Student: The target is the protein archease, from Archaea: MERFRFFDHTADVGVEAYGSTLPQAFENAGAALFELITDTSKVRPALNREIEVEGEDLANLLYRWIESLVVIHDSERLVLSEFHVDLDEANLRLKALVAGEKFNPSVHEPRMVVKAMTYHLLNIEKEGQLYKLTFVVDI

The starting minibinder is: DEIDLLPAIADIRYELEKARYEGGDKERIRELFRQLFGVFEELFRMFDEGLIDNPFLRERLEELYEKVERQLEEFEEEIARRAQ

A model of the two together, with the target as the first chain:
């Protein structure tokens, strides 16, 4: 008689990010991503990076925005604490200036490893005067 | 015209996942898998040749590659079941 069994399951995290403007919601989505990775209150905005992405629609733009931040983290080992987003909604173009520093485990708490951005539950909606962005990352 | 391989992976993955979620054409989905593996192979070649020296990025790309391999296997199994 088998008492119990273990099984594989996916590891992922869902994020809901909010803003009174769409650019602010995108900024907060970036901030949420890095709060998964570390305590951003310990991240000094010493290094700047410029980001420019275009999308086919707003959901695709959100996907490309978060994926670009994951790529910066993976390729440069940067953790980010400041996000300024300029969004041209009519042309589905996002320009951003982000700031942070190299990851240093003596200063920055290692929390989660974000492996990939996903299409799962990807959504942008406006509820009254509040924008809500939903996305899921693999961990 | 430089090929930006990391954004290309992201773009192809988005289209692939969207097409699978929406029940897209299986030939298009197979094409997207082929394109995606092609970009991975080019990136891994660049790592092997020393053109990219970033072991953290390589490890992350290898994990993503394995995930995509499983996705292809699942997709082809599903298609095979439906063809019966």
């Amino acid at each position: 008689m088998e008492r119990f069994r273990f099984f594989d399951h996916t590891a992922d995290v869902g994020v809901e990010a909010y803003g009174s403007t769409l650019p602010q919601a995108f900024e907060n989505a970036g901030a949420a991503l890095f709060e998964l990775i570390t305590d951003t209150s310990k991240v000094r905005p010493a290094l700047n990076r410029e980001i420019e992405v275009e999308g086919e629609d707003l959901a695709n733009l959100l996907y490309r925005w978060i994926e670009s931040l994951v790529v910066i983290h993976d390729s440069e080992r940067l953790v980010l604490s400041e996000f300024h987003v300029d969004l041209d909604e009519a042309n589905l173009r996002l320009k951003a200036l982000v700031a942070g520093e190299k990851f240093n485990p003596s200063v920055h708490e290692p929390r989660m490893v974000v492996k990939a951005m996903t299409y799962h539950l990807l959504n942008i909606e406006k509820e009254g005067q509040l924008y809500k962005l939903t996305f899921v990352v693999d961990i | 015209d430089e090929i930006d391989l990391l954004p290309a992976i992201a773009d192809i993955r988005y289209e692939l996942e969207k097409a699978r979620y929406e029940g897209g054409d299986k030939e298009r989905i197979r094409e997207l898998f082929r394109q995606l593996f092609g970009v991975f192979e080019e990136l891994f070649r660049m790592f092997d040749e020393g053109l990219i020296d970033n072991p953290f990025l390589r490890e992350r790309l290898e994990e993503l590659y394995e995930k995509v391999e499983r996705q292809l296997e699942e997709f082809e199994e599903e298609i095979a079941r439906r063809a019966q």

Tutor: All structures here are computed, and every statement about binding rests on a prediction, not a measurement.

Student: What do the binder replacements L6Q and Y14L do?

Tutor: The variant is expected to be a much weaker binder. In the starting design's first helix, L6 rests on target V71, and Y14 on target N60, Y63 and Y119. Losing a nonpolar contact and an aromatic ring could both matter, but no reliable pose emerges. The starting design remains the incumbent.

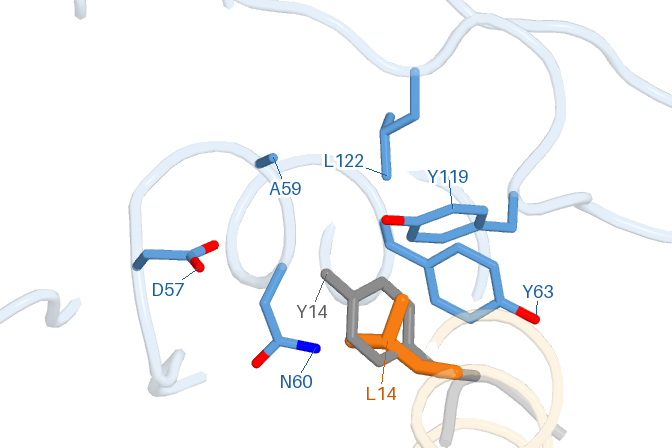
Y14L laid onto the earlier pose near target N60, Y63 and Y119, with the old side chain gray, the new one orange and target residues blue. In every panel, a dashed line is a polar contact in that particular model; only those that persist from model to model count as bonds in the text.

Student: And E17K with R60L?

Tutor: Much weaker binding is predicted, with no dependable pose. Binder E17 hydrogen-bonds to the backbone of target Y119. Binder R60, in the third helix, forms a salt bridge with target D74 and a hydrogen bond to the target's V114 backbone. Reversing one charge and removing the other probably disrupts these links.

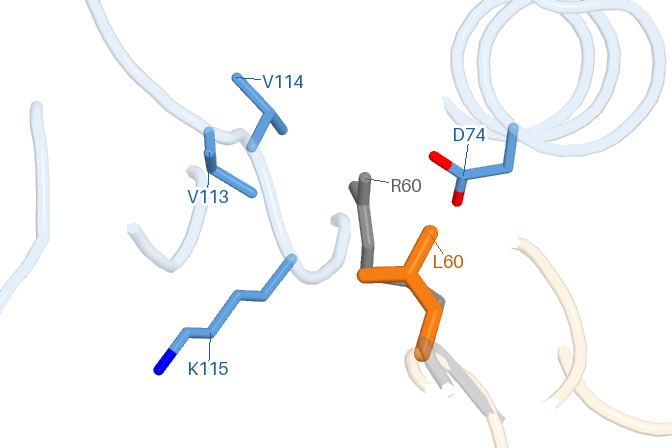
R60L laid onto the earlier pose near target D74 and V114.

Student: What about P7H and A10I?

Tutor: This one is expected to be a stronger binder and becomes the incumbent. Binder A10 touches only target E67, whereas the larger I10 also reaches target Y63 and V71, plausibly filling spare room. Binder R60 loses its backbone hydrogen bond. Neither proline nor histidine at binder position 7 makes a steady contact, though removing proline may help the helix.

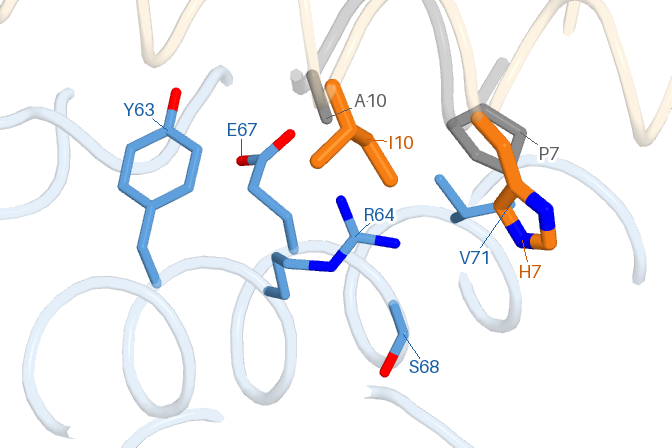
A10I and P7H near target Y63, E67 and V71.

Student: How do R13W and Y14M fare?

Tutor: They are expected to give a much weaker binder, with no trustworthy placement. In the incumbent, R13 forms a salt bridge with target E67 and hydrogen-bonds to target Y63 and the M117 backbone. Tryptophan cannot reproduce that network, and methionine lacks the ring of binder Y14.

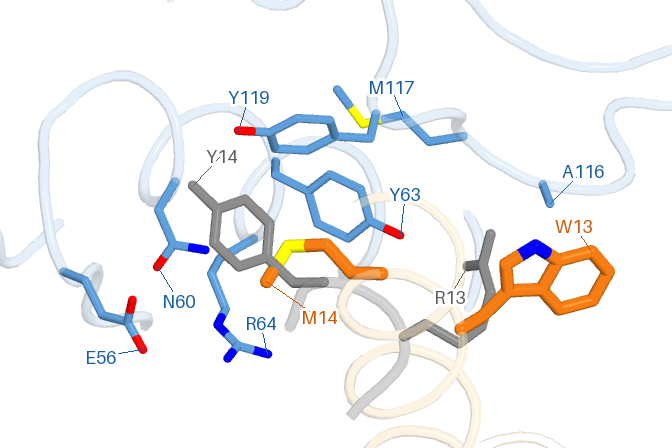
R13W and Y14M near target Y63, M117 and Y119.

Student: Suppose we take R13M with E15S.

Tutor: The prediction is much weaker binding and an unresolved pose. Binder E15 lies near target E56, so serine should ease a repulsion. Any benefit is apparently outweighed, perhaps because methionine cannot make the polar links of binder R13.

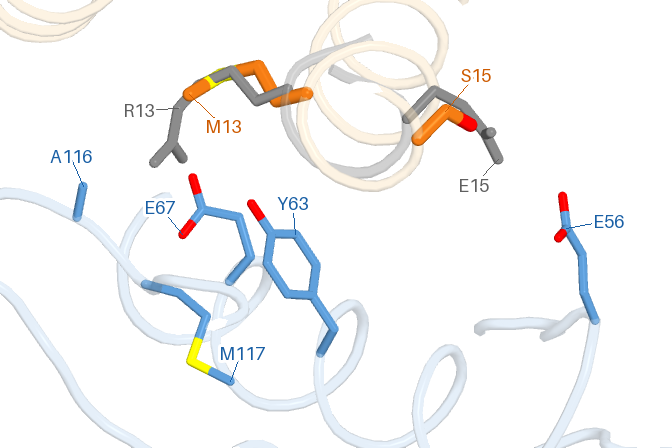
R13M and E15S near target E56, E67 and M117.

Student: What happens with E17L and K18R?

Tutor: Expect a much weaker binder. Binder R18 keeps the lysine's salt bridge with target E56 and its contact with target Y119. Binder L17 lies against that tyrosine but loses the glutamate's hydrogen bond to its backbone, which suggests that packing cannot substitute for this bond.

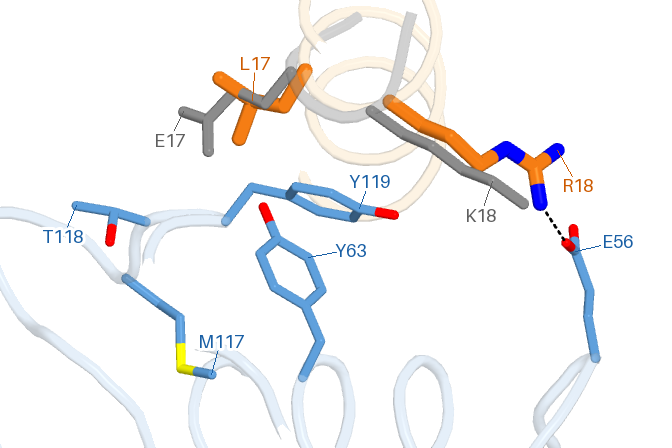
E17L and K18R near target E56 and Y119.

Student: And R13M with K67F?

Tutor: Predicted binding is much weaker, and the pose is uncertain. Besides giving up the links of binder R13, this removes the salt bridge from binder K67, in the third helix, to target D138. Nonpolar side chains probably suit these acidic neighbours poorly.

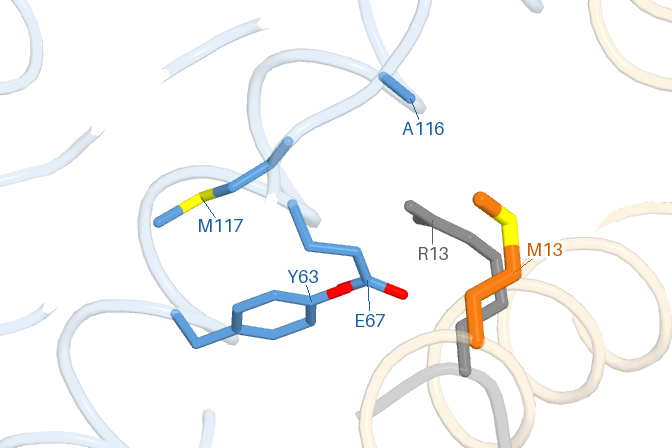
R13M near target Y63, E67 and M117.

Student: What do Y14A and E17V give?

Tutor: A much weaker binder is expected, without a settled pose. Alanine removes the binder ring lying against target Y63 and Y119, and valine cannot hydrogen-bond to the latter's backbone. Both are also less bulky in reach, so this patch may be left uncovered.

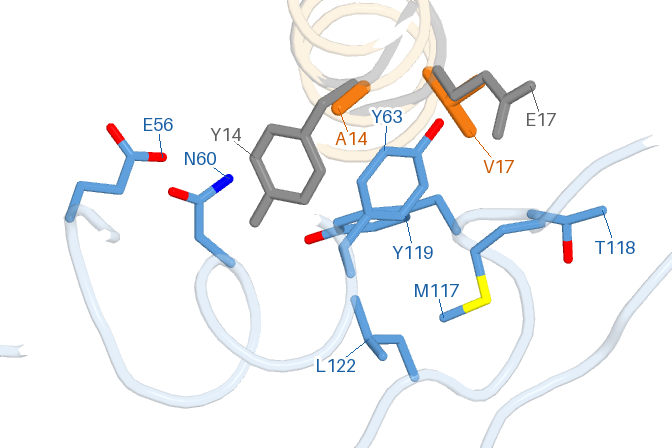
Y14A and E17V laid onto the earlier pose near target Y63 and Y119.

Student: How about D11K with R60V?

Tutor: That pair is predicted to bind much more weakly, and no convincing pose appears. Binder D11 pairs with target R64, where lysine would bring like charges together. Valine also forfeits the salt bridge from binder R60 to target D74.

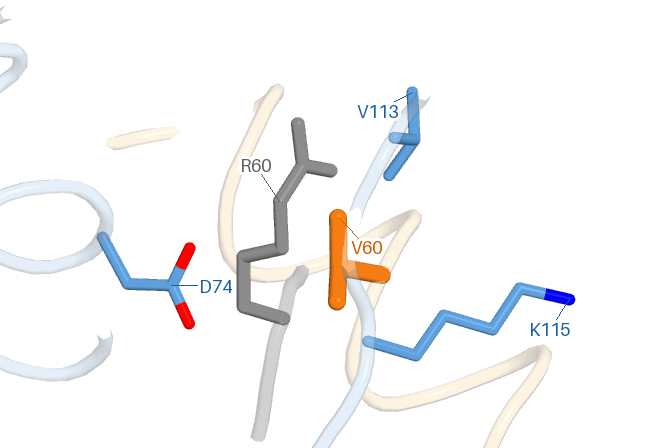
R60V near target D74, V113 and K115.

Student: What of R13N, Y14D and R70M together?

Tutor: They should make a much weaker binder, going by the prediction, and leave the pose undetermined. Binder R70 only grazes target T10, so the likelier causes lie in the first helix: asparagine lacks the reach and charge of binder R13, and aspartate puts a charge where binder Y14 meets aromatic rings.

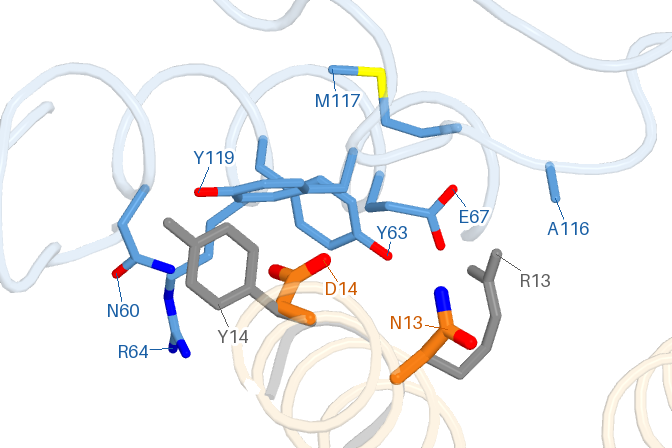
R13N and Y14D laid onto the earlier pose near target Y63, E67 and Y119.

Student: And F56Y with R60K?

Tutor: Stronger binding is expected, making this the incumbent. Binder Y56 keeps the phenylalanine's packing on target D74 and R77 and adds a hydrogen bond to target H73, presumably through its hydroxyl. Binder K60 preserves the salt bridge to target D74, restores the bond to the target's V114 backbone and touches target K115.

Elsewhere, binder E63 pairs with target K115 and binder N54 bonds to the target's D74 backbone, while some contacts go, including binder R13's bond to target Y63. Neither replacement can take the credit alone.

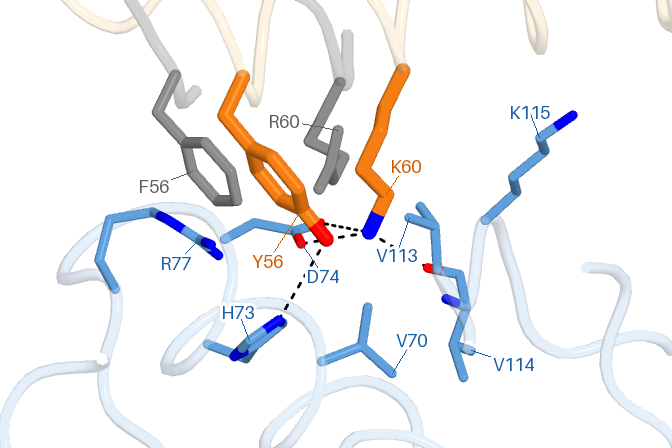
F56Y and R60K near target H73, D74, R77 and V114.

Student: What follows from Y14R and Y56H?

Tutor: The variant is expected to be a much weaker binder, with no credible pose. Arginine replaces the binder ring beside target Y63 and Y119 with a flexible, charged chain. Histidine is shorter than binder Y56 and may not reach target H73.

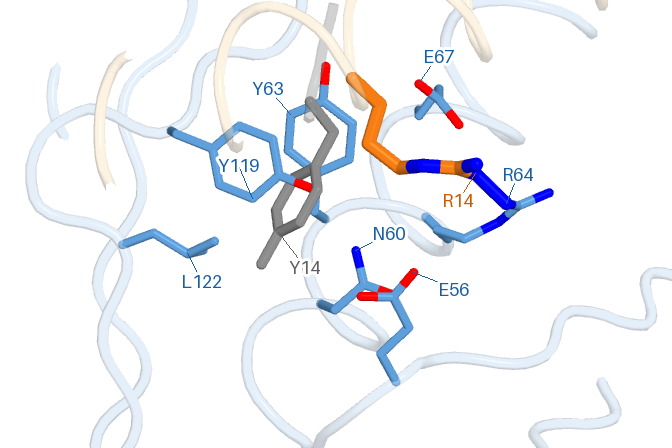
Y14R near target N60, Y63 and Y119.

Student: How do Y21S and K60Y compare?

Tutor: They come out much weaker in predicted binding. Binder S21 still touches target Y119, though it has less surface to offer. Binder Y60 hydrogen-bonds to target E67 and lies on target V71 and D74, but the lysine's salt bridge and backbone bond are gone. Binder L6 also leaves target V71. The new contacts apparently fail to compensate.

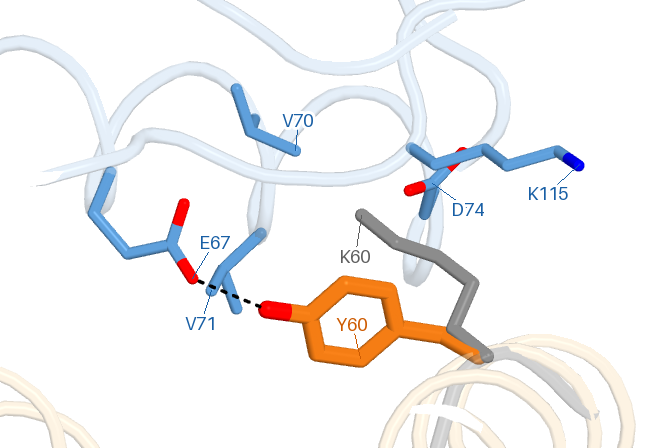
K60Y near target E67, V71 and D74, with the old binder laid onto the new pose.

Student: What about I10F, L64M and V68L?

Tutor: This variant is expected to be a stronger binder and takes over as the incumbent. Binder I10 by now touches target Y63 and E67. F10 spreads across target E67, V70, V71 and A116, and its backbone hydrogen-bonds to target Y63. That largely nonpolar patch seems to suit a broad ring.

In the third helix, binder M64 packs against target K115, where leucine only brushed target A116. Binder position 68 has no steady contact either way. Binder H7 gains a hydrogen bond to target E67, and binder I3 reaches target S75, so the gain may be shared.

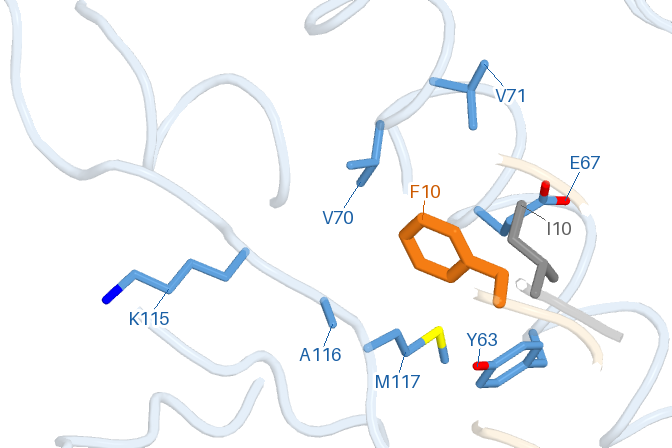
I10F near target Y63, E67, V70, V71 and A116.

Student: And D11S, K18R and E22D?

Tutor: Much weaker binding is expected, and the placement is unreliable. Serine removes binder D11's salt bridge with target R64. Binder K18 packs on target Y119 and binder E22 hydrogen-bonds to it, so even charge-preserving replacements could disturb the fit.

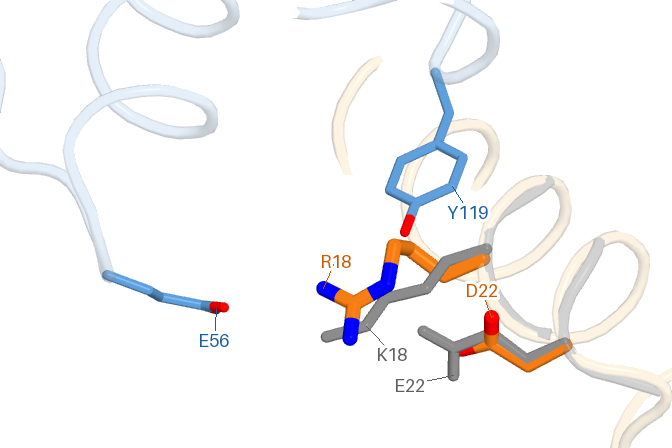
K18R and E22D laid onto the earlier pose near target E56 and Y119.

Student: What do E17A and M64F do?

Tutor: They yield a much weaker predicted binder with no clear pose. Alanine gives up binder E17's backbone bond to target Y119 and probably its packing on target T118. A rigid phenylalanine may also fit less well against target K115 than binder M64 does.

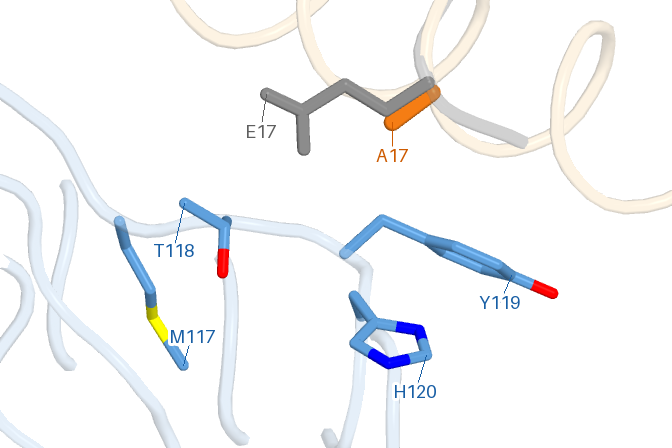
E17A laid onto the earlier pose near target T118 and Y119.

Student: How does Y14F with K60I fare?

Tutor: It is expected to be a much weaker binder. Binder F14 stays on target Y63 and Y119, trading target N60 for L122. Binder I60 touches only target V113, losing the lysine's salt bridge and backbone bond. That looks like the larger loss, although the tyrosine's hydroxyl may matter too.

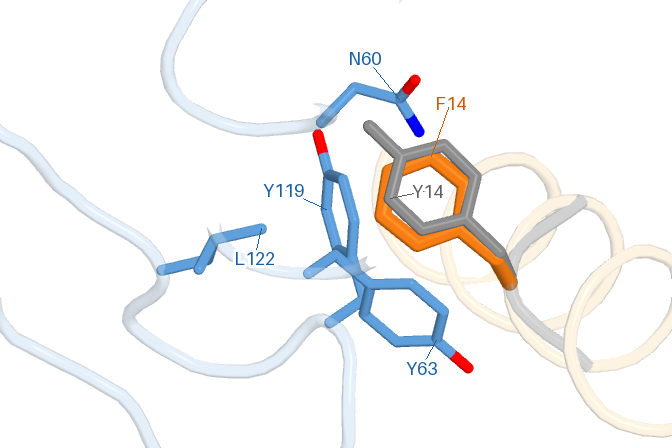
Y14F near target N60, Y63, Y119 and L122.

Student: What about D25E and I52V?

Tutor: Predicted binding is much weaker. Both sit in binder loops, with no steady target contact before or after. Binder Y56 loses its bond to target H73, and binder E63 and M64 stop packing on target K115. The third helix may shift, but the contacts do not explain why.

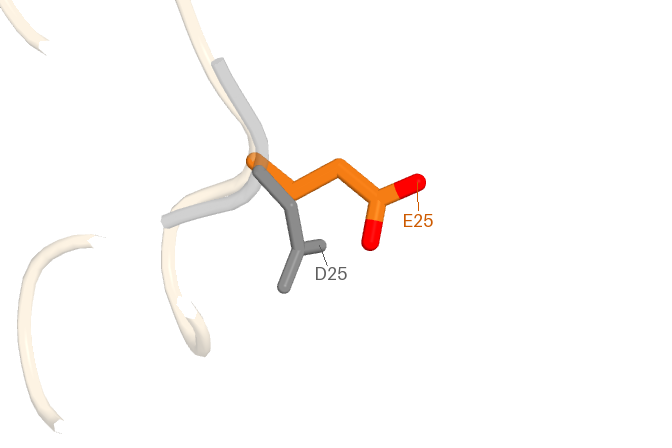
D25E, with no target residue close enough to be drawn.

Student: And E17K with Y56W?

Tutor: Here the expectation is a much weaker binder, lacking a dependable pose. Lysine cannot accept a backbone hydrogen bond from target Y119 as binder E17 can. Tryptophan is bulkier than binder Y56 and lacks the hydroxyl that seems to engage target H73.

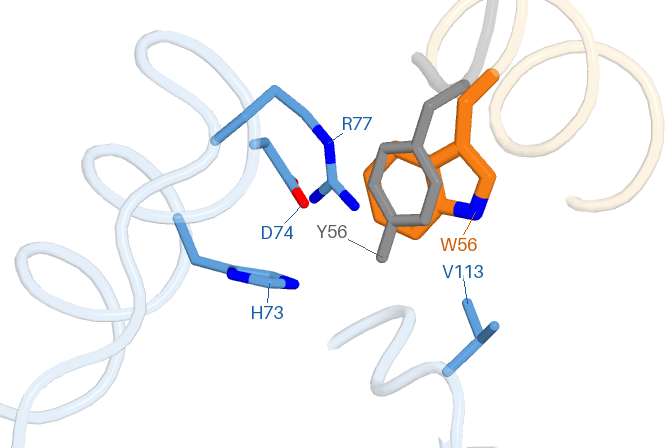
Y56W laid onto the earlier pose near target H73, D74 and R77.

Student: Which design is best overall?

Tutor: The incumbent carrying P7H, A10F, F56Y, R60K, L64M and V68L is expected to be a much stronger binder than the start, and its interface is predicted with confidence. Its sequence is: DEIDLLHAIFDIRYELEKARYEGGDKERIRELFRQLFGVFEELFRMFDEGLIDNPYLREKLEEMYEKLERQLEEFEEEIARRAQ

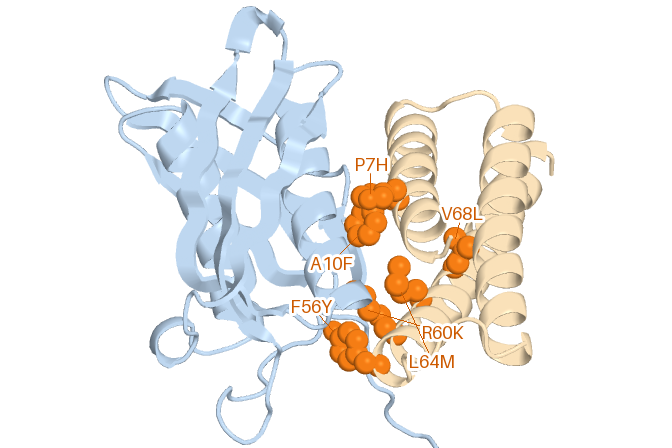
The final complex, with the target pale blue, the binder pale orange and side chains that differ from the start as orange spheres.

Student: What does this target want from a binder?

Tutor: On the binder's first helix, the predictions favor a large nonpolar side chain at position 10, best of those tried being phenylalanine, against target V70, V71 and A116. They favor keeping binder Y14 against target Y63 and Y119, D11 opposite target R64, and E17 at the target's Y119 backbone. Binder R13 stays too, finally bonding to the target's M117 backbone and pairing with target D138.

On the third helix, they favor tyrosine at binder position 56 beside target H73, and a positive side chain at 60 for target D74. Binder E63 and M64 meet target K115, and binder K67 pairs with target D138.

The predictions disfavor removing or reversing these paired charges, giving up the tyrosine at binder position 14, and assuming that loop replacements are harmless. Because replacements always come in groups, each single-position preference remains an inference.